# A nanobody on the helices of programmed cell death protein 5

The starting design is a 123-residue nanobody that sits against a mostly helical surface of programmed cell death protein 5.

Target sequence: MMNSMLSQILDQNARARLNNLALVKPEKATKVEQMLVTMAQKGQIAERMTEAQLVEVLGKISETSQKTKVKFERRRVMDSDSD

Starting nanobody: QVQLVESGGGLVQAGGSLRLSCAASESTLIPAVAGWFRQAPGPEREFVATISADTGDTYYRNSVKGRFTISRDNAKNTVYLQMNNMKPEDTAVYYCAALYRSRRNPDERSRYWGQGTQVTVSS

Structure prediction before any mutation:
């Protein structure tokens, strides 16, 4: 049931982007996939989601991940590595 | 089952180039996306580059953009990582990874890893 709904609610480019996330961050991808299926079951997805719409959703869910990336780079600099 | 075998690792001088290959075994599964990860001493394995088998779209970690190029040869079932202008910071064990999907159910996917190949960049 869940496994067949993603192809119905995502266009090809959005699905390719989600597969990329599934390779790079599998736990986040699983959570996002479950949320998307739930939204579709509740009728909250009126038409197939585009890649741009998926990226926007991922950005909102992953805003702390964007901060985490910046924080990670800042920590390397802020550890006073004077090389 | 899919087996991924990396090759092409080794020692290179800073500023030099190296090309990694990842050959995949024959399978009834359909490739969806493949990529390269690396692990240096310290933190977790980090993403380097991915390529979609479905769209050809590529994605890169920021620190390698413009220096590394990922490509795929579908006829040889092989993914390549061309690494140019290499820096000591690129020193790591590089792992090939791929996501394959079921022929019957495209939403059913499996993730596979290679055993890794060492890349060392000397200054």
């Amino acid at each position: 049931m869940m496994n067949s709904m993603l192809s119905q609610i995502l266009d090809q480019n959005a699905r390719a982007r989600l597969n990329n996330l599934a390779l790079v961050k599998p736990e986040k991808a699983t959570k996002v996939e479950q949320m998307l299926v739930t939204m579709a079951q509740k009728g909250q997805i009126a038409e197939r989601m585009t890649e741009a719409q998926l990226v926007e959703v991922l950005g909102k869910i992953s805003e702390t991940s964007q901060k985490t990336k910046v924080k990670f780079e800042r920590r390397r600099v802020m550890d006073s590595d004077s090389d | 089952q899919v087996q991924l075998v990396e090759s092409g690792g080794g020692l290179v001088q800073a500023g030099g180039s190296l090309r990694l290959s990842c050959a995949a075994s024959e399978s009834t599964l359909i490739p969806a996306v493949a990529g390269w990860f690396r692990q240096a001493p310290g933190p977790e394995r980090e993403f380097v580059a991915t390529i979609s088998a479905d769209t050809g779209d590529t994605y890169y970690r920021n620190s390698v953009k413009g220096r590394f190029t990922i490509s795929r040869d579908n006829a040889k079932n092989t993914v390549y990582l061309q690494m140019n202008n290499m820096k000591p910071e690129d020193t790591a064990v590089y792992y090939c990874a791929a996501l394959y999907r079921s022929r019957r159910n495209p939403d059913e996917r499996s993730r596979y890893w290679g055993q890794g190949t060492q890349v060392t960049v000397s200054s």

Residues are numbered sequentially along each chain, not by an antibody scheme. Every structure here is a prediction, and every effect on binding is judged from how the modelled interface scores, not from measurement.

The nanobody's V33, F37 and F47 cover a patch around target L23 and V24. CDR2 lies by target R17 and N20, while CDR3 reaches the target's N-terminal backbone, N19, L23, P26 and E33.

## The CDR3 and CDR2 edges

The first variant, R111F, scores level with the starting design. Arginine hydrogen-bonds to the backbone of target L23 and rests against L23 and P26, whereas phenylalanine lies against target A22 and L23. Nonpolar contact may offset the lost bond, and R111 stays.

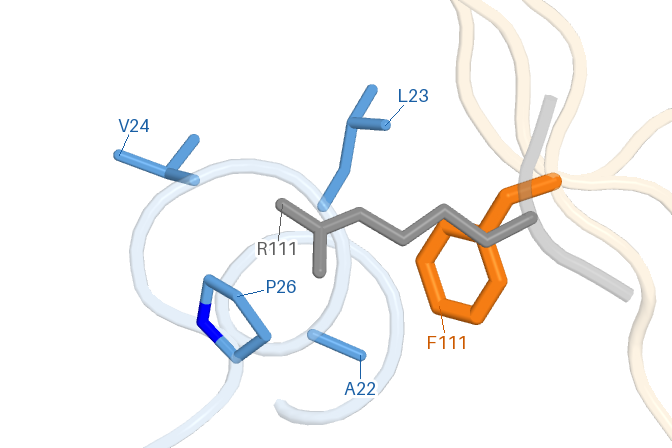
R111F beside target A22, L23, V24 and P26, with the old side chain gray, the new one orange and target residues blue. These views use one predicted model apiece and draw its polar contacts as dashes; only those that persist from model to model count as bonds in the text.

Combining T55S with D107Y weakens the modelled interaction. T55 only grazes the target, but D107 hydrogen-bonds to the backbone of target S4, M5 and L6, a job well suited to a compact carboxylate. The variant cannot be placed reliably, so its new contacts are unknown, and it is dropped.

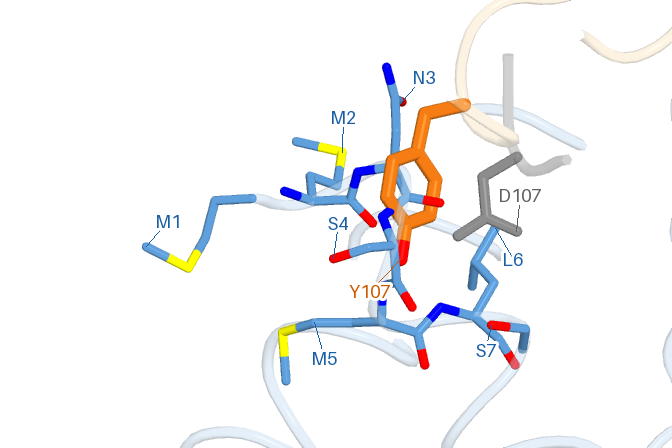
D107Y near target M1 through S7, with the variant laid onto the earlier design's pose.

Combining T55S with D57I strengthens the modelled interaction. D57 sits near target E51, another negative charge; in a shifted pose, I57 lies against target Q12, N13 and A16, and S55 meets Q12. The binder's Y59 and R101 also gain contacts. Trading repulsion for packing is a plausible explanation, though neither mutation is tested alone. Both are carried forward.

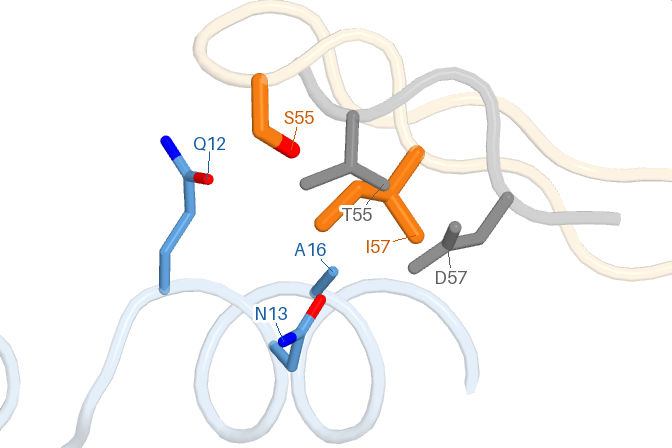
D57I and T55S beside target Q12, N13 and A16.

## CDR2 along the helix, CDR3 at the N terminus

Y59L scores far below the best design so far. Tyrosine covers target A16, R17 and N20 and hydrogen-bonds to E51 and the R17 backbone. The leucine variant has no dependable pose, but losing a flat, hydrogen-bonding ring may be the cost.

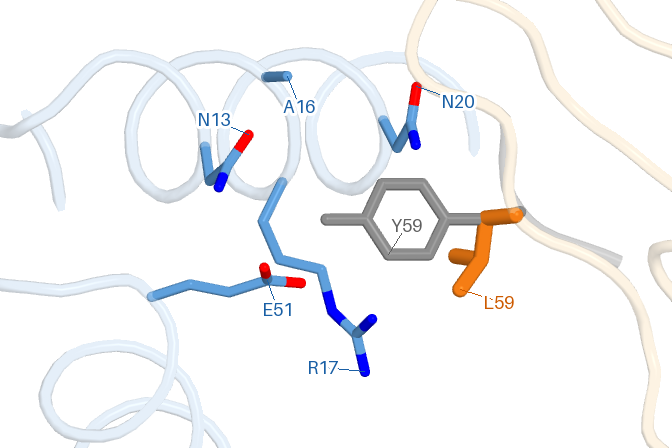
Y59L among target N13, A16, R17, N20 and E51.

Together, D54Y and S55A are expected to hurt binding. Position 54 stays peripheral, brushing target Q12 instead of R15 and N19, and alanine touches Q12 as serine does. The binder even gains contacts elsewhere, so the contacts do not explain the decline. Neither mutation is kept.

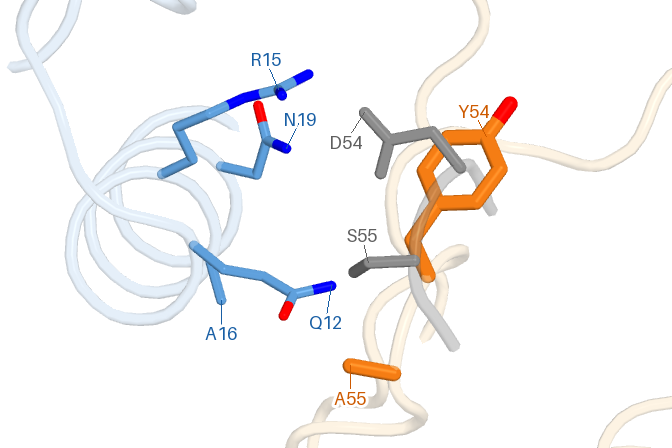
S55A and D54Y near target Q12, R15, A16 and N19.

With S52Q and P106E, the variant scores above the best design so far and replaces it. Serine hydrogen-bonds to target N19; the longer glutamine keeps that bond, adds bonds to N20 and the A16 backbone, and packs against A16. An amide both donates and accepts hydrogen bonds, which probably suits these asparagines. E106 bonds to target N3, where proline has no consistent contact, so either mutation could contribute.

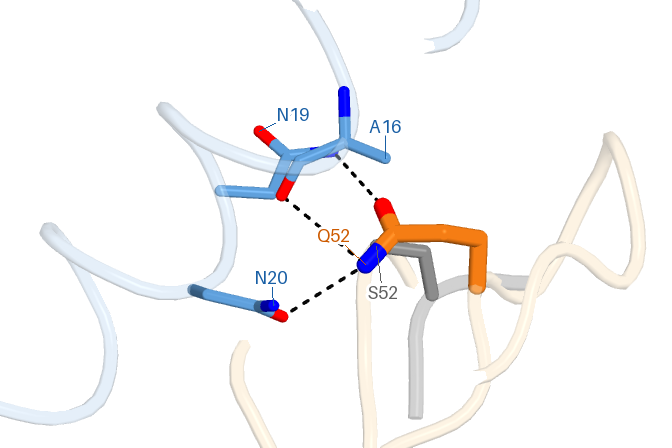
S52Q beside target A16, N19 and N20.

The modelled interaction gets much weaker with Q52A and I57A. A52 still touches target A16 but loses glutamine's hydrogen bonds, and A57 gives up Q12 and N13 while scarcely reaching A16. Alanine appears too short, although the two losses cannot be separated.

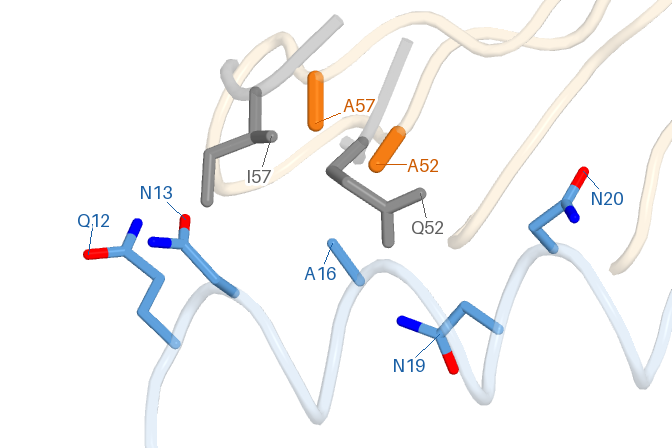
Q52A and I57A along target Q12, N13, A16, N19 and N20.

## The start of CDR3

L99Y with R101Q scores below the best design so far. Tyrosine extends leucine's contact with target A22 to L23. Glutamine loses arginine's hydrogen bond to target N3, but removes a like-charge pairing with R15 and bonds to R15 and E33. These look like local gains, yet the pose moves and the binder's Q52 and Y59 lose contacts, which may outweigh them.

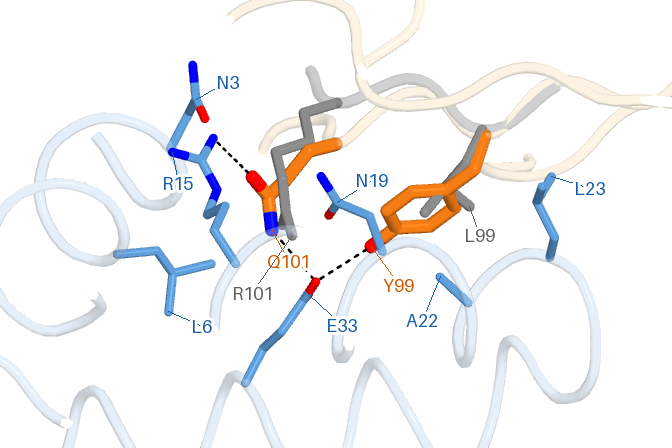
R101Q and L99Y near target N3, R15, A22, L23 and E33, with the old binder laid onto the new pose.

L99S with R101S is expected to hurt badly. The serines merely skim target L23 and N3, giving up the packing on A22 and the bond to N3. As the pose shifts, the binder's Q52, E106 and D107 lose hydrogen bonds too. L99 and R101 stay, and as a pair they may help seat the nanobody.

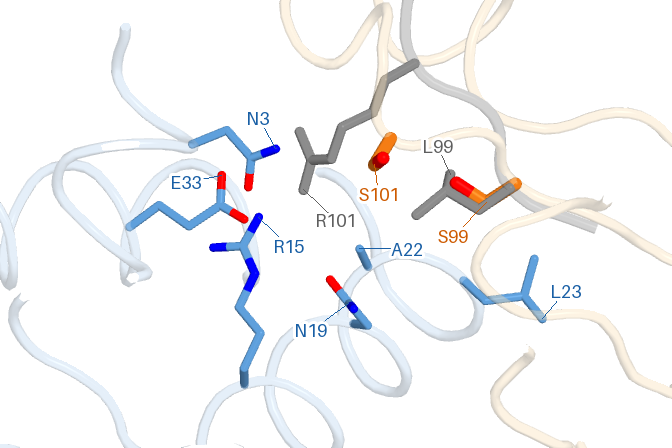
R101S and L99S near target N3, R15, N19, A22, L23 and E33.

## The outer strand of CDR2

Y59H leaves the modelled interaction essentially unchanged and is not adopted. In the best design so far, tyrosine touches target A16 and E51 and hydrogen-bonds to E51 and the N13 backbone; histidine bonds to target N20 instead. Set beside Y59L, this suggests that a polar aromatic ring matters more than any particular partner.

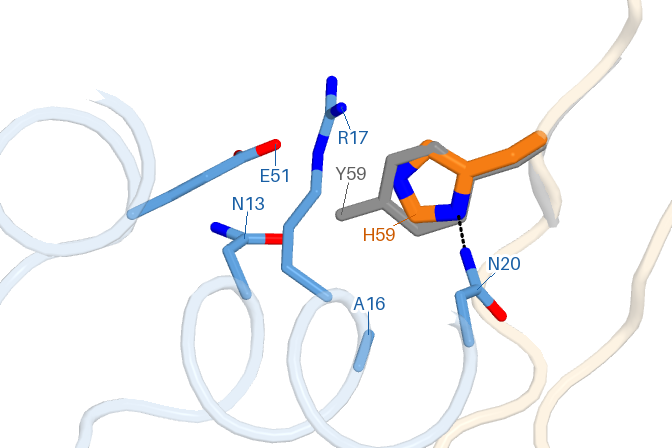
Y59H among target N13, A16, R17, N20 and E51.

I57P sharply weakens the modelled interaction. Proline keeps target A16 but loses Q12 and N13, and the binder's Q52 and Y59 lose hydrogen bonds. Its short reach and constrained backbone may both disturb CDR2.

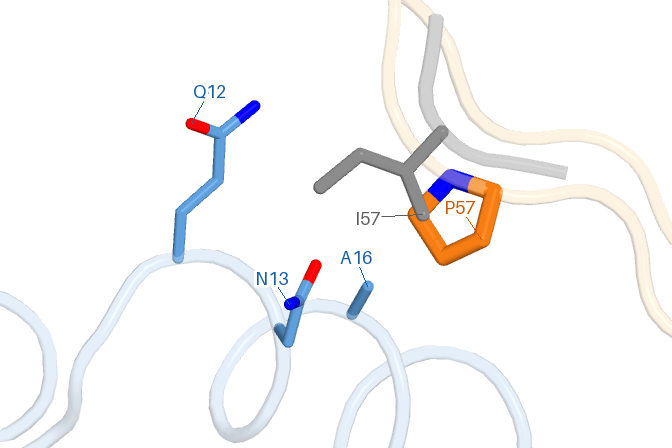
I57P beside target Q12, N13 and A16.

## Around target E33 and the central helix

R109Y scores below the best design so far. Tyrosine preserves arginine's hydrogen bonds to target T30 and the P26 backbone and adds packing on A22 and P26, but it cannot form the salt bridge to E33. The binder's R101 picks up that bridge, apparently without making good the loss.

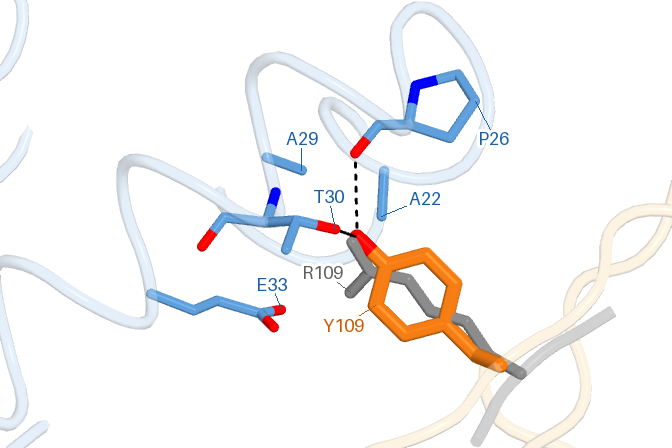
R109Y near target A22, P26, A29, T30 and E33.

The pair A97G and R109N is expected to hurt. Glycine gives up most of alanine's contact with target L23, and asparagine bonds to target N3 instead of P26, T30 and E33. The pose changes and the binder's R101 again pairs with E33. This fits a preference for arginine at 109, though A97G may share the blame.

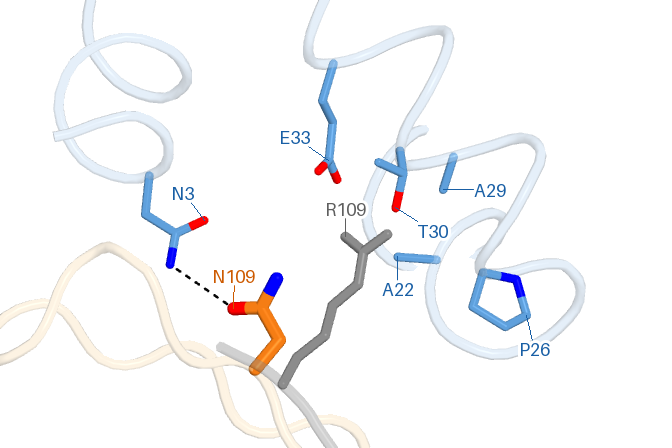
R109N near target N3, A22, P26, A29, T30 and E33.

T50Y scores on a par with the best design so far. Threonine touches and hydrogen-bonds to target N20, while tyrosine loses the bond and spreads across N20, L23 and V24. The trade seems even, and T50 remains.

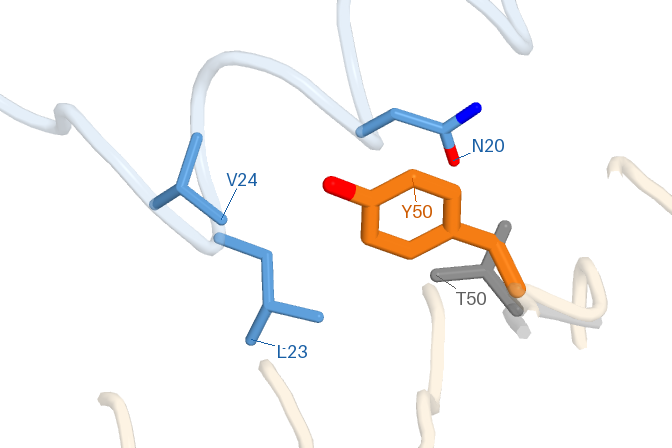
T50Y beside target N20, L23 and V24.

With Q52N and R109Y, the modelled interaction gets weaker. The shorter amide keeps its bonds to target A16 and N19 but misses N20, and in a shifted pose Y109 makes only glancing contacts. R109Y already scores lower on its own, so the effect of Q52N is uncertain.

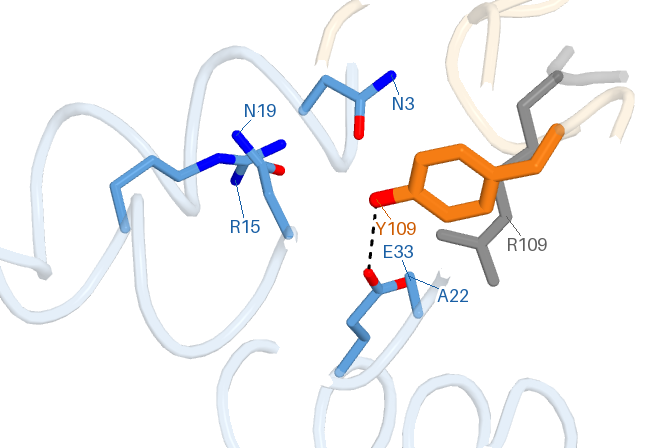
R109Y near target N3, R15, N19, A22 and E33, with the old binder laid onto the new pose.

R101L with R109L scores far below the best design so far. L101 still touches target N3 but cannot hydrogen-bond to it, and L109 makes no lasting contact, so its salt bridge to target E33 is gone. The pose moves and CDR2 loses bonds. Leucines seem a poor match for this polar surface, and both arginines stay.

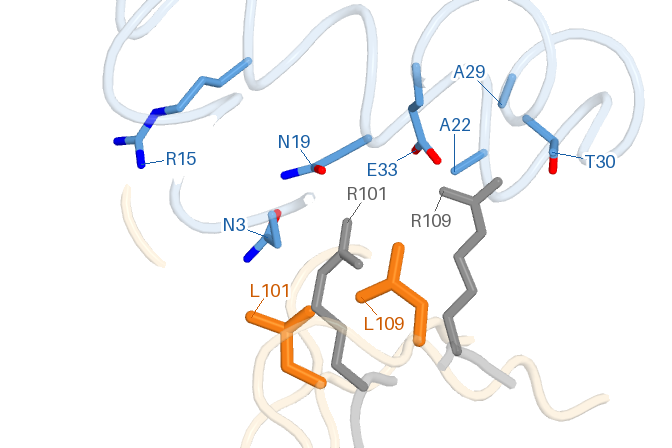
R109L and R101L near target N3, R15, N19, T30 and E33.

## CDR1 at target N19

A32I is expected to help binding and is kept. Alanine hardly reaches target N19, whereas the larger, branched isoleucine packs against it, plausibly filling a gap. The binder's R109 loses its hydrogen bond to target T30 but retains the salt bridge to E33.

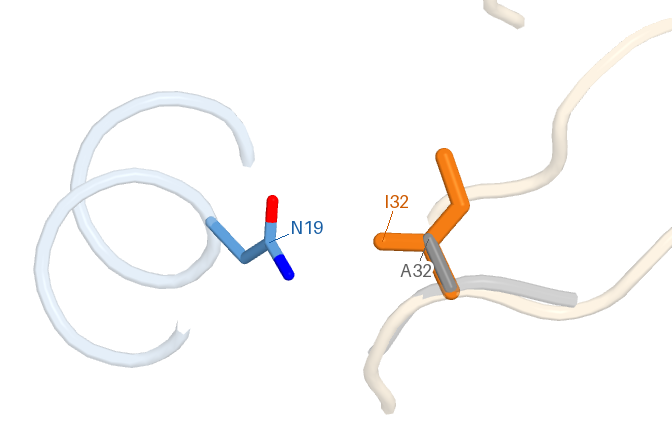
A32I beside target N19.

## The whole interface

The best design overall carries A32I, S52Q, T55S, D57I and P106E. It scores far above the starting design, and its interface is predicted with moderate confidence.

Final nanobody: QVQLVESGGGLVQAGGSLRLSCAASESTLIPIVAGWFRQAPGPEREFVATIQADSGITYYRNSVKGRFTISRDNAKNTVYLQMNNMKPEDTAVYYCAALYRSRRNEDERSRYWGQGTQVTVSS

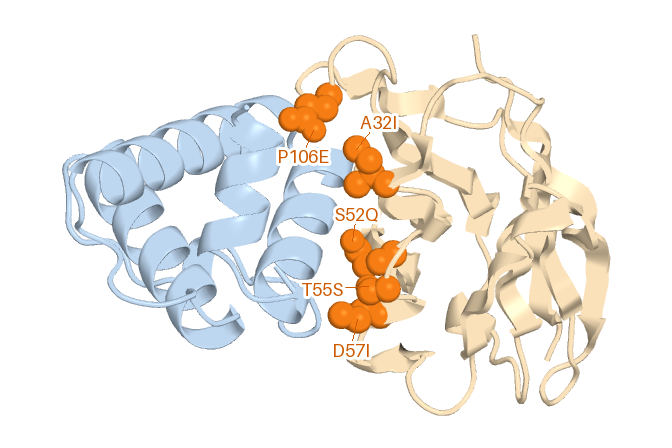
The final complex, with the target pale blue, the binder pale orange and the side chains that differ from the start as orange spheres.

Along the target helix from Q12 to N20, the predictions favor binder side chains with enough reach: isoleucine at 32 and 57 for packing, glutamine at 52 for hydrogen bonds to target N19 and N20, and a polar aromatic ring at 59. The binder's V33, F37 and A97 provide nonpolar cover around target L23 and V24. Nearby positions 50 and 111 accept aromatic rings with no predicted gain.

In CDR3, the predictions favor arginine at 109 facing target E33, and leucine at 99 against target A22. They also favor the binder's R101, E106 and D107 at the target's N terminus, although the evidence for 99, 101, 106 and 107 comes only from paired mutations. They disfavor proline at 57, leucine at 59, neutral replacements at 109, and shrinking 52 and 57 or 99 and 101 together. An acidic side chain at 57, close to target E51, is probably also best avoided.